Q: What are the two sequences?

A: The target is a PqqD family protein from an unclassified Rathayibacter: MTTVDPGALDHAVWARSDQLAFVEDDTEAVLLDLLSPFPVPLVLKGTAHAIWRRLEHPSTTVEILAGLADEYGVPREVLEEDVLSFLLQLSTADVVHRLPSR

The starting binder is an antibody Fv: VH: QVQLQQPGAELVKPGASVKLSCKASGYDYFLDLMNWVKQRPGQGLEWIGNVLMGYGYPNYNEKFKNKATLTVDTSSSTAYMQLSSLTSDDSAFYYCVRSTHMGRFYWGQGTLVTVSA VL: EIVMTQAAPSVPVTPGESVSISCRSSKSVLDIDGNNVLNWFLQRPGQSPQLLIYRASNRASGVPDRFSGSGSETAFTLRTSRVEAEDVGVYYCMQNLQGRWTFGSGTKLELK

Predicted structure:
């Protein structure tokens, strides 16, 4: 097995897309891409919604996990696989972006 | 839209166990905590513990660690609390309380447990 | 464990008075985000507790504006102005730092 940087995603910085409007309640956020010529609402529920809320400011994967783990009183490894999976899904959907390294 | 369903009452004998249910209705509760709270008649509120619904990860008040067992069936969105080795001190009203990632609290109607010979 | 202390077990009031209820914690209730995770509940006779204030100072939806919360870290106050008959009941403070709860012993608001 060869890996270049086994901790690289821990320090990846995530930020919300600037081009979205949203509303939210206790269960979900509904996002709309303001630049789309045919906007379709995207609904964030569960873990995706919780991660969205932690991105009010740009945050690293480690910071997101620490905040969620602190909020729910669980070790970060309980959440780690799902949180990273959802961040990647949100990035593919252009809801969040991974910022370039400095 | 979130509703919590608890049975109204349970009558049990000393030394037995009882398993209380709390069914959440609506959507996916992965990052919601389901809390359990005890209230003896005319007395205050005591937190027993909680479970992280999507993961089944429990946290316990140390006072209740040998009395209560908290579990979840994620496929049915149902939380369970088993109370073991029941005594009259366990006669109380037991609430389930959903706490959300938005900082809100939703209380069930409670189950009255009566332990009598 | 964070111990929540409500020094007054009851507070007698006349309708229309303002009243303050105090709560102290044995440790700071600031979370990792700098929020005071301190809540106030009212339990009316025969009912489940109702959330009044969350995060020390935020009024829950549907709660009259005569209720307000203040304080930080270890010392908190719930105020209600112009007390009404519907305000009778037991008031509990509760901290939920790191998802672990502790309740105060309650303060009963009673009409004189």
């Amino acid at each position: 097995m060869t890996t270049v940087d086994p901790g690289a995603l821990d320090h990846a910085v995530w930020a919300r897309s600037d081009q979205l409007a949203f509303v939210e309640d206790d269960t979900e956020a509904v996002l709309l891409d303001l630049l789309s010529p045919f906007p379709v609402p995207l609904v964030l529920k569960g873990t995706a919604h919780a991660i969205w809320r932690r991105l009010e400011h740009p945050s690293t994967t480690v910071e997101i996990l620490a905040g969620l783990a602190d909020e729910y009183g669980v070790p970060r490894e309980v959440l780690e696989e799902d949180v990273l999976s959802f961040l990647l899904q949100l990035s593919t959907a252009d809801v969040v972006h991974r910022l370039p390294s400095r | 839209q979130v509703q919590l369903q608890q049975p109204g009452a349970e009558l049990v004998k000393p030394g037995a166990s009882v398993k209380l249910s709390c069914k959440a209705s609506g959507y996916d509760y992965f990052l919601d905590l389901m809390n359990w709270v005890k209230q003896r008649p005319g007395q205050g509120l005591e937190w027993i513990g909680n479970v992280l619904m999507g993961y089944g990860y429990p946290n316990y008040n140390e006072k209740f660690k040998n009395k209560a067992t908290l579990t979840v069936d994620t496929s049915s969105s149902t939380a369970y609390m088993q109370l073991s080795s029941l005594t009259s001190d366990d006669s109380a009203f037991y609430y389930c309380v959903r706490s959300t990632h938005m900082g809100r609290f939703y209380w069930g109607q409670g189950t009255l447990v009566t332990v009598s010979a | 464990e964070i111990v929540m202390t409500q020094a007054a077990p009851s507070v007698p009031v006349t309708p229309g008075e303002s009243v303050s209820i105090s709560c102290r914690s044995s440790k700071s209730v600031l979370d990792i985000d700098g929020n005071n995770v301190l809540n106030w509940f009212l339990q009316r006779p025969g009912q489940s507790p109702q959330l009044l204030i969350y995060r020390a100072s935020n009024r829950a939806s549907g709660v009259p504006d005569r209720f307000s919360g203040s304080g930080s870290e270890t010392a908190f106050t719930l105020r209600t102005s112009r007390v009404e008959a519907e305000d009778v009941g037991v008031y509990y403070c509760m901290q939920n730092l790191q998802g672990r709860w502790t309740f105060g012993s309650g303060t009963k608001l009673e009409l004189k």

Residues are numbered sequentially along each chain, not by an antibody scheme. All structures and outcomes here are computed, with no experimental check.

Q: Where does the antibody sit?

A: It covers the target's helical residues T47, H49, A50, R53, R54, D70 and Y72, the loop from G73 to P75, and helical V78, L79 and D82 beyond it. Heavy CDR-H1 and CDR-H2 gather around target Y72 and V78, while CDR-H3 reaches a target loop at D26. The light chain meets target R54 and D70.

Q: What does heavy L52V do?

A: Predicted affinity is far lower. The CDR-H2 leucine rests against target Y72 and V74, and with valine the complex cannot be placed reliably. The shorter side chain may fail to reach this hydrophobic patch, though there are no dependable new contacts to confirm that.

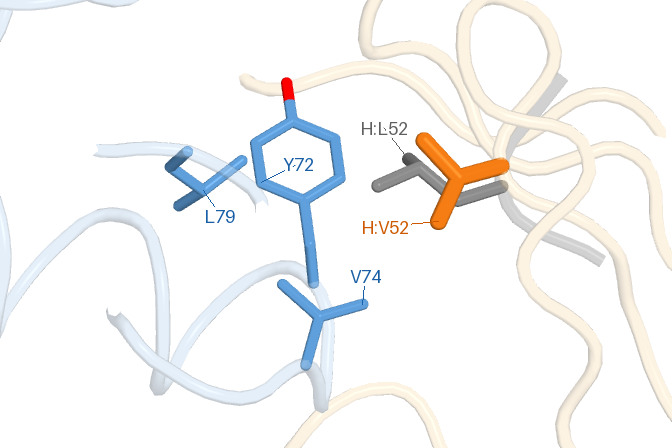
Heavy L52V beside target Y72, V74 and L79, with the old side chain gray, the new one orange and target residues blue. These views use one predicted model apiece and draw its polar contacts as dashes; only those that persist from model to model count as bonds in the text.

Q: And light G99A, in CDR-L3?

A: It ranks about the same. Glycine only grazes target D70 and E71, whereas alanine's methyl group meets target Y72. Heavy Y55, H101 and M102 lose some contacts, perhaps offsetting the gain. The starting design remains the current lead.

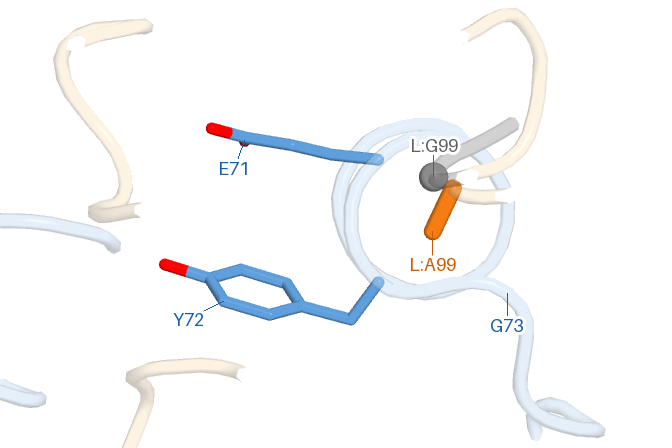
Light G99A with target E71, Y72 and G73.

Q: How does heavy Y57I fare?

A: It scores below the starting design. The CDR-H2 tyrosine lies across target V74, P75 and V78, but isoleucine reaches only V78. Heavy N59 also loses its hydrogen bond to the target G73 backbone. A broad ring seems to cover this loop better than a branched chain.

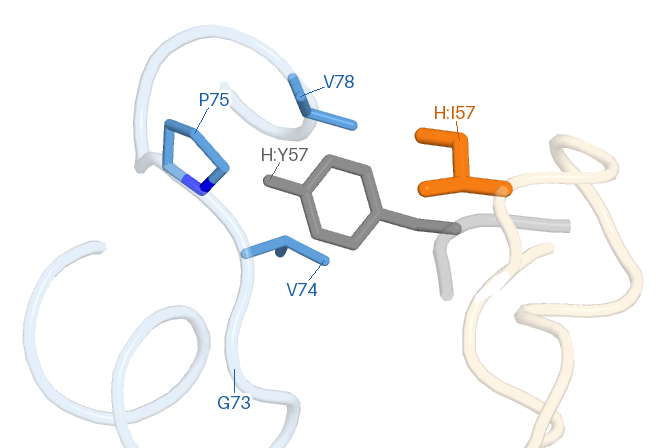
Heavy Y57I with target G73, V74, P75 and V78.

Q: What about heavy T100N/light G99A?

A: This variant is predicted to bind more tightly and becomes the current lead. In CDR-H3, threonine hardly reaches target D26, while asparagine hydrogen-bonds to its backbone. Light A99 again touches target Y72. Since alanine alone made no clear difference, the gain probably needs the asparagine, either by itself or in combination.

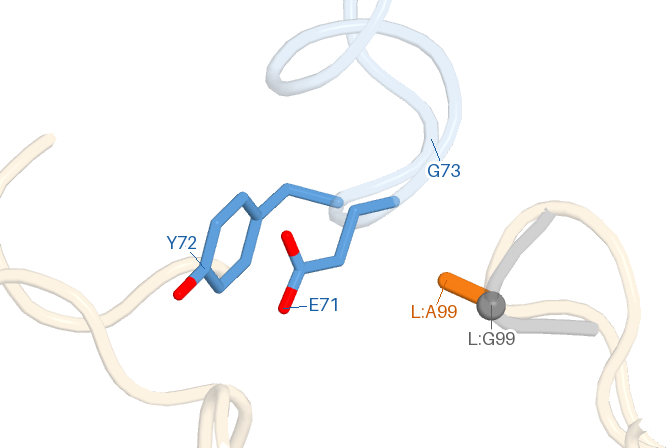
Light G99A, one replacement of the pair, with target E71, Y72 and G73.

Q: What happens with heavy F30W/light A99E?

A: It ranks far worse, and no reliable binding arrangement emerges. Heavy F30, in CDR-H1, only skims target T47 and D82, and light A99 sits against target Y72. Tryptophan might crowd the first spot, or glutamate might be repelled by target D70 and E71 near the second. The pair does not separate these possibilities.

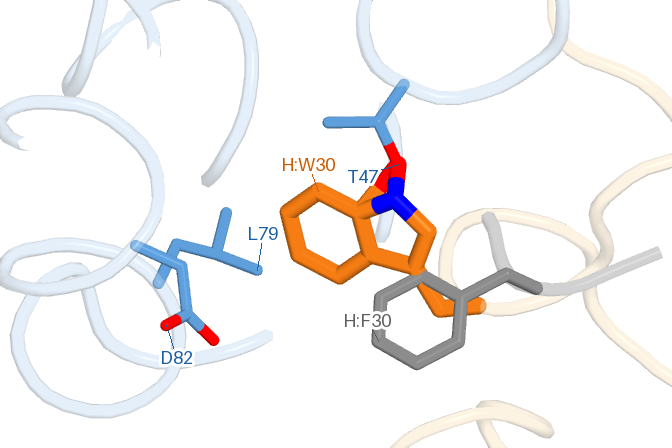
Heavy F30W, one replacement of the pair, with target T47, L79 and D82.

Q: How about heavy N100R?

A: Predicted affinity is higher, making this the current lead. Asparagine's backbone hydrogen bond gives way to a salt bridge with target D26, and the long arginine lies along D26 and T27. Heavy H101 shifts from target H49 and A50 toward D26. Pairing a positive charge with this acidic loop plausibly outweighs the lost contacts.

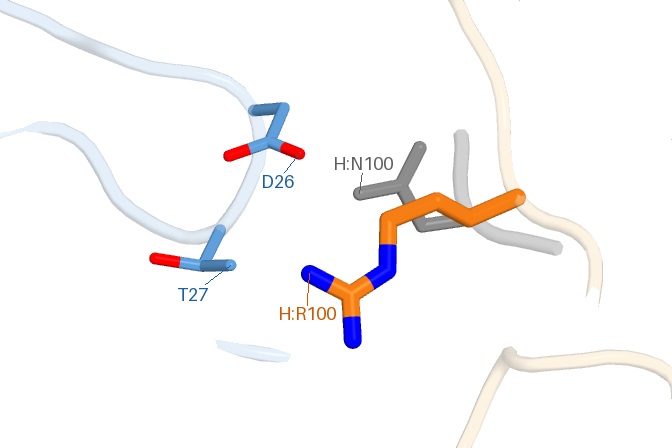
Heavy N100R with target D26 and T27.

Q: What if light A99G restores the glycine?

A: That is predicted to weaken binding. Without the methyl group, the contact with target Y72 disappears. Heavy L52 also leaves Y72, and heavy R100 loses its salt bridge. Alanine apparently helps in this setting, though it was neutral in the starting design, so it stays.

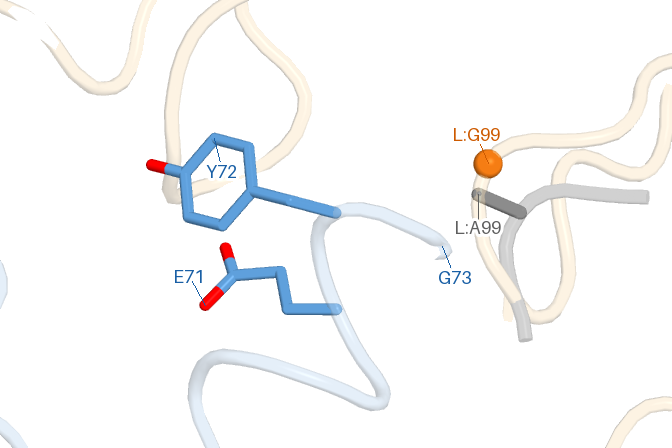
Light A99G with target E71, Y72 and G73.

Q: And heavy Y57F?

A: It ranks worse than the current lead. Phenylalanine covers target V74, P75 and V78 just as tyrosine does, so the local contacts do not explain the drop. Elsewhere, heavy R100 loses its salt bridge and heavy Y55 no longer leans on target D82. The hydroxyl may matter indirectly, since a ring alone is not enough.

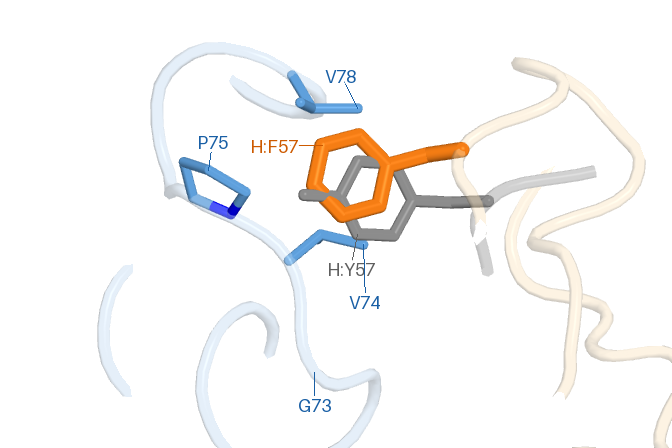
Heavy Y57F with target G73, V74, P75 and V78.

Q: What comes of heavy L52F/R100N?

A: The pair scores far below the current lead. Phenylalanine keeps leucine's contacts with target Y72 and V74, but heavy Y57 loses target P75 and heavy N59 loses its bond to target G73. Asparagine trades the D26 salt bridge for a backbone hydrogen bond, undoing an earlier gain. The bulkier ring may add to the cost by displacing its neighbours, but it is not tested alone.

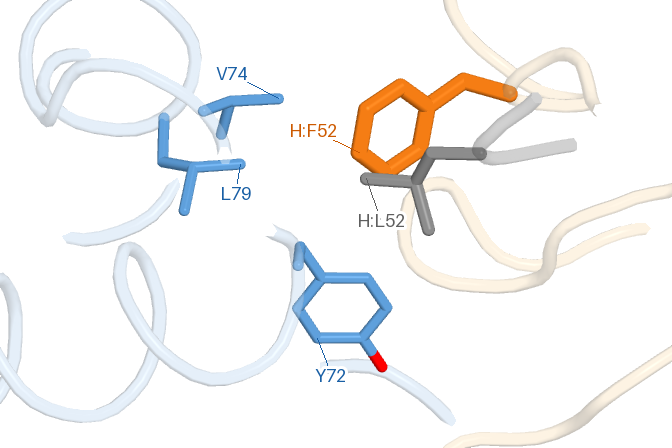
Heavy L52F, one replacement of the pair, with target Y72, V74 and L79.

Q: What does light R100Y, in CDR-L3, do?

A: The variant is predicted to bind more weakly. Neither arginine nor tyrosine touches the target consistently, so direct contacts offer no explanation. An effect on loop shape, or the loss of positive charge near an acidic surface, is possible.

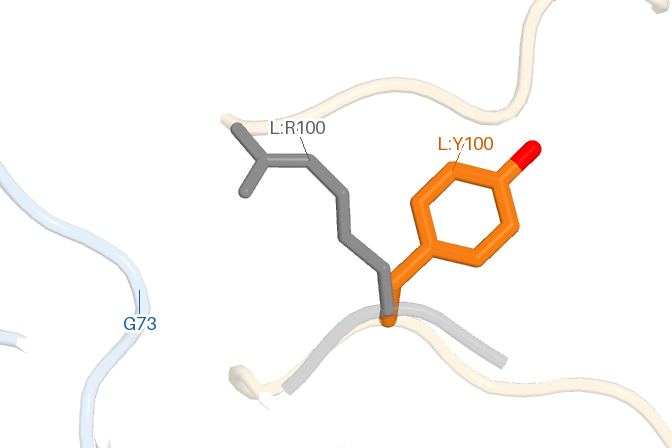
Light R100Y with target G73.

Q: And heavy Y106K?

A: Predicted affinity is lower. This CDR-H3 tyrosine hydrogen-bonds to target D26 in the starting design but only brushes it in the current lead. Lysine makes no lasting contact, so adding a positive charge nearby does not guarantee a salt bridge. The ring may instead help support the loop.

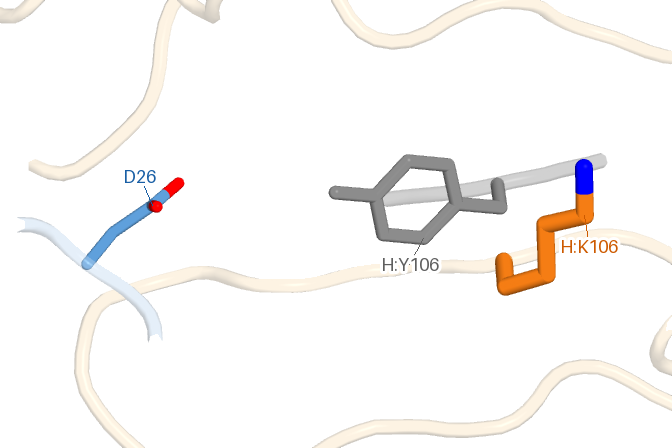
Heavy Y106K with target D26.

Q: How does heavy Y55I compare?

A: It ranks far worse. The CDR-H2 tyrosine lies against target V78, L79 and D82 and hydrogen-bonds to D82. Isoleucine keeps only the V78 contact, and the heavy R100 salt bridge goes too. Tyrosine seems suited to this helix because its ring covers the hydrophobic residues while its hydroxyl reaches the acid.

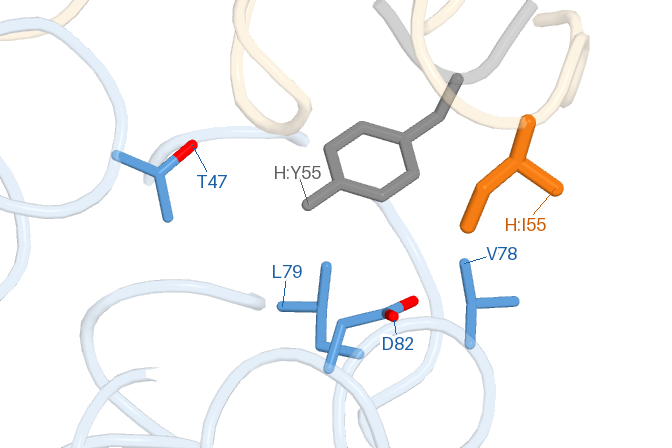
Heavy Y55I with target T47, V78, L79 and D82.

Q: What about heavy R104N, in CDR-H3?

A: Predicted affinity is essentially unchanged. Arginine's salt bridge to target D26 becomes a hydrogen bond from asparagine, which still sits against that residue. With heavy R100 already supplying a charge, a neutral polar partner may suffice here. The current lead keeps R104.

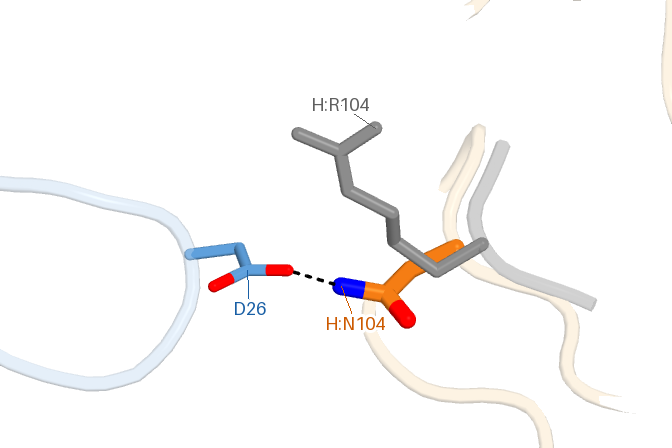
Heavy R104N with target D26.

Q: And heavy L31V/light D33T?

A: Together they are predicted to weaken binding greatly. In CDR-H1, valine keeps leucine's contact with target Y72 and adds G46 and T47. In CDR-L1, threonine gives up aspartate's salt bridge to target R54, and the heavy R100 bridge also disappears. Lost charge pairing is a plausible cause, but neither replacement is isolated.

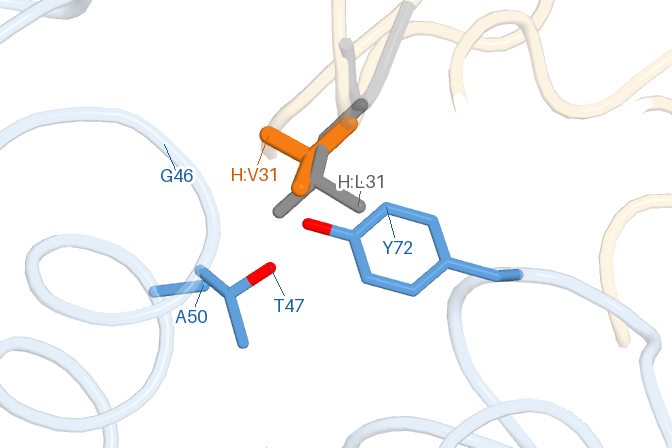
Heavy L31V, one replacement of the pair, with target G46, T47, A50 and Y72.

Q: What does heavy L33H do?

A: It scores above the current lead and takes its place. The CDR-H1 leucine simply rests on target Y72, whereas histidine keeps that contact and hydrogen-bonds to the Y72 backbone. Heavy Y29 and light I32 gain hydrogen bonds to target G46 and D70, although light A99 leaves Y72 and heavy L52 leaves V74. A ring with polar nitrogens appears to suit a spot offering both an aromatic side chain and exposed backbone.

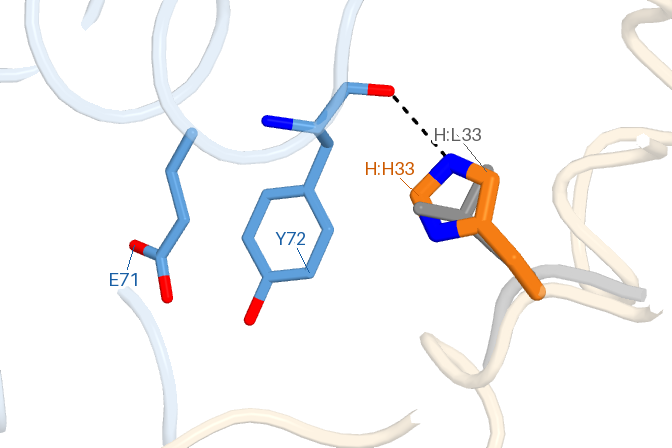
Heavy L33H with target E71 and Y72.

Q: And heavy L31M?

A: It scores level with the current lead, so leucine stays. Methionine retains the contacts with target G46 and Y72 and adds T47. Either flexible hydrophobic side chain seems to fit, and the extra contact brings no clear benefit.

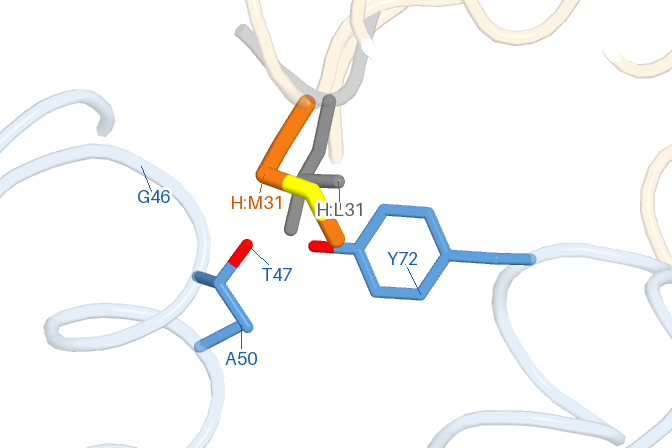
Heavy L31M with target G46, T47, A50 and Y72.

Q: Which design is best overall?

A: The one carrying heavy L33H/T100R and light G99A. It ranks far better than the start, and its interface is predicted with confidence.

Its sequence is: VH: QVQLQQPGAELVKPGASVKLSCKASGYDYFLDHMNWVKQRPGQGLEWIGNVLMGYGYPNYNEKFKNKATLTVDTSSSTAYMQLSSLTSDDSAFYYCVRSRHMGRFYWGQGTLVTVSA VL: EIVMTQAAPSVPVTPGESVSISCRSSKSVLDIDGNNVLNWFLQRPGQSPQLLIYRASNRASGVPDRFSGSGSETAFTLRTSRVEAEDVGVYYCMQNLQARWTFGSGTKLELK

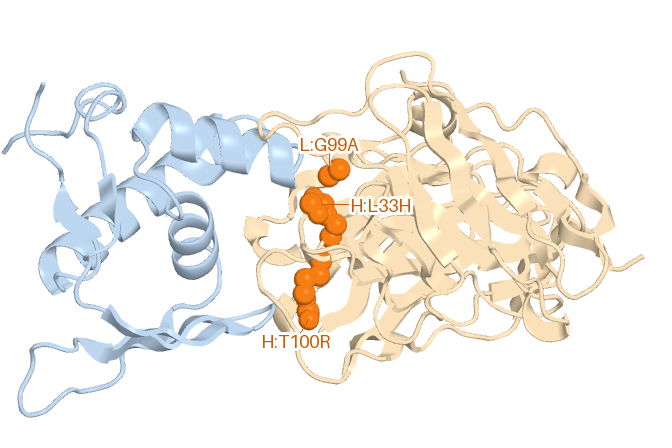
The final complex, with the target pale blue, the binder pale orange and side chains that differ from the start as orange spheres.

Q: What does this target want from a binder?

A: The predictions favor surrounding target Y72 with hydrophobic side chains, leucine at heavy 52 and leucine or methionine at heavy 31, plus a histidine at heavy 33 that also bonds to its backbone. They favor tyrosine at heavy 55 for target V78, L79 and D82, and at heavy 57 for V74, P75 and V78. Target D26 is best served by arginine at heavy 100, while heavy 104 accepts arginine or asparagine. On the light chain, D33 pairs with target R54, I32 and Q98 meet target D70, and alanine at 99 helps in some settings.

The predictions argue against shortening heavy L52, replacing either CDR-H2 tyrosine with isoleucine, or removing the hydroxyl of heavy Y57. Heavy Y106 and light R100 are worth keeping despite little direct contact. Extra bulk at heavy 30 or 52, valine at heavy 31, an acid at light 99 and loss of the acid at light 33 also call for caution, though each is seen only as part of a pair.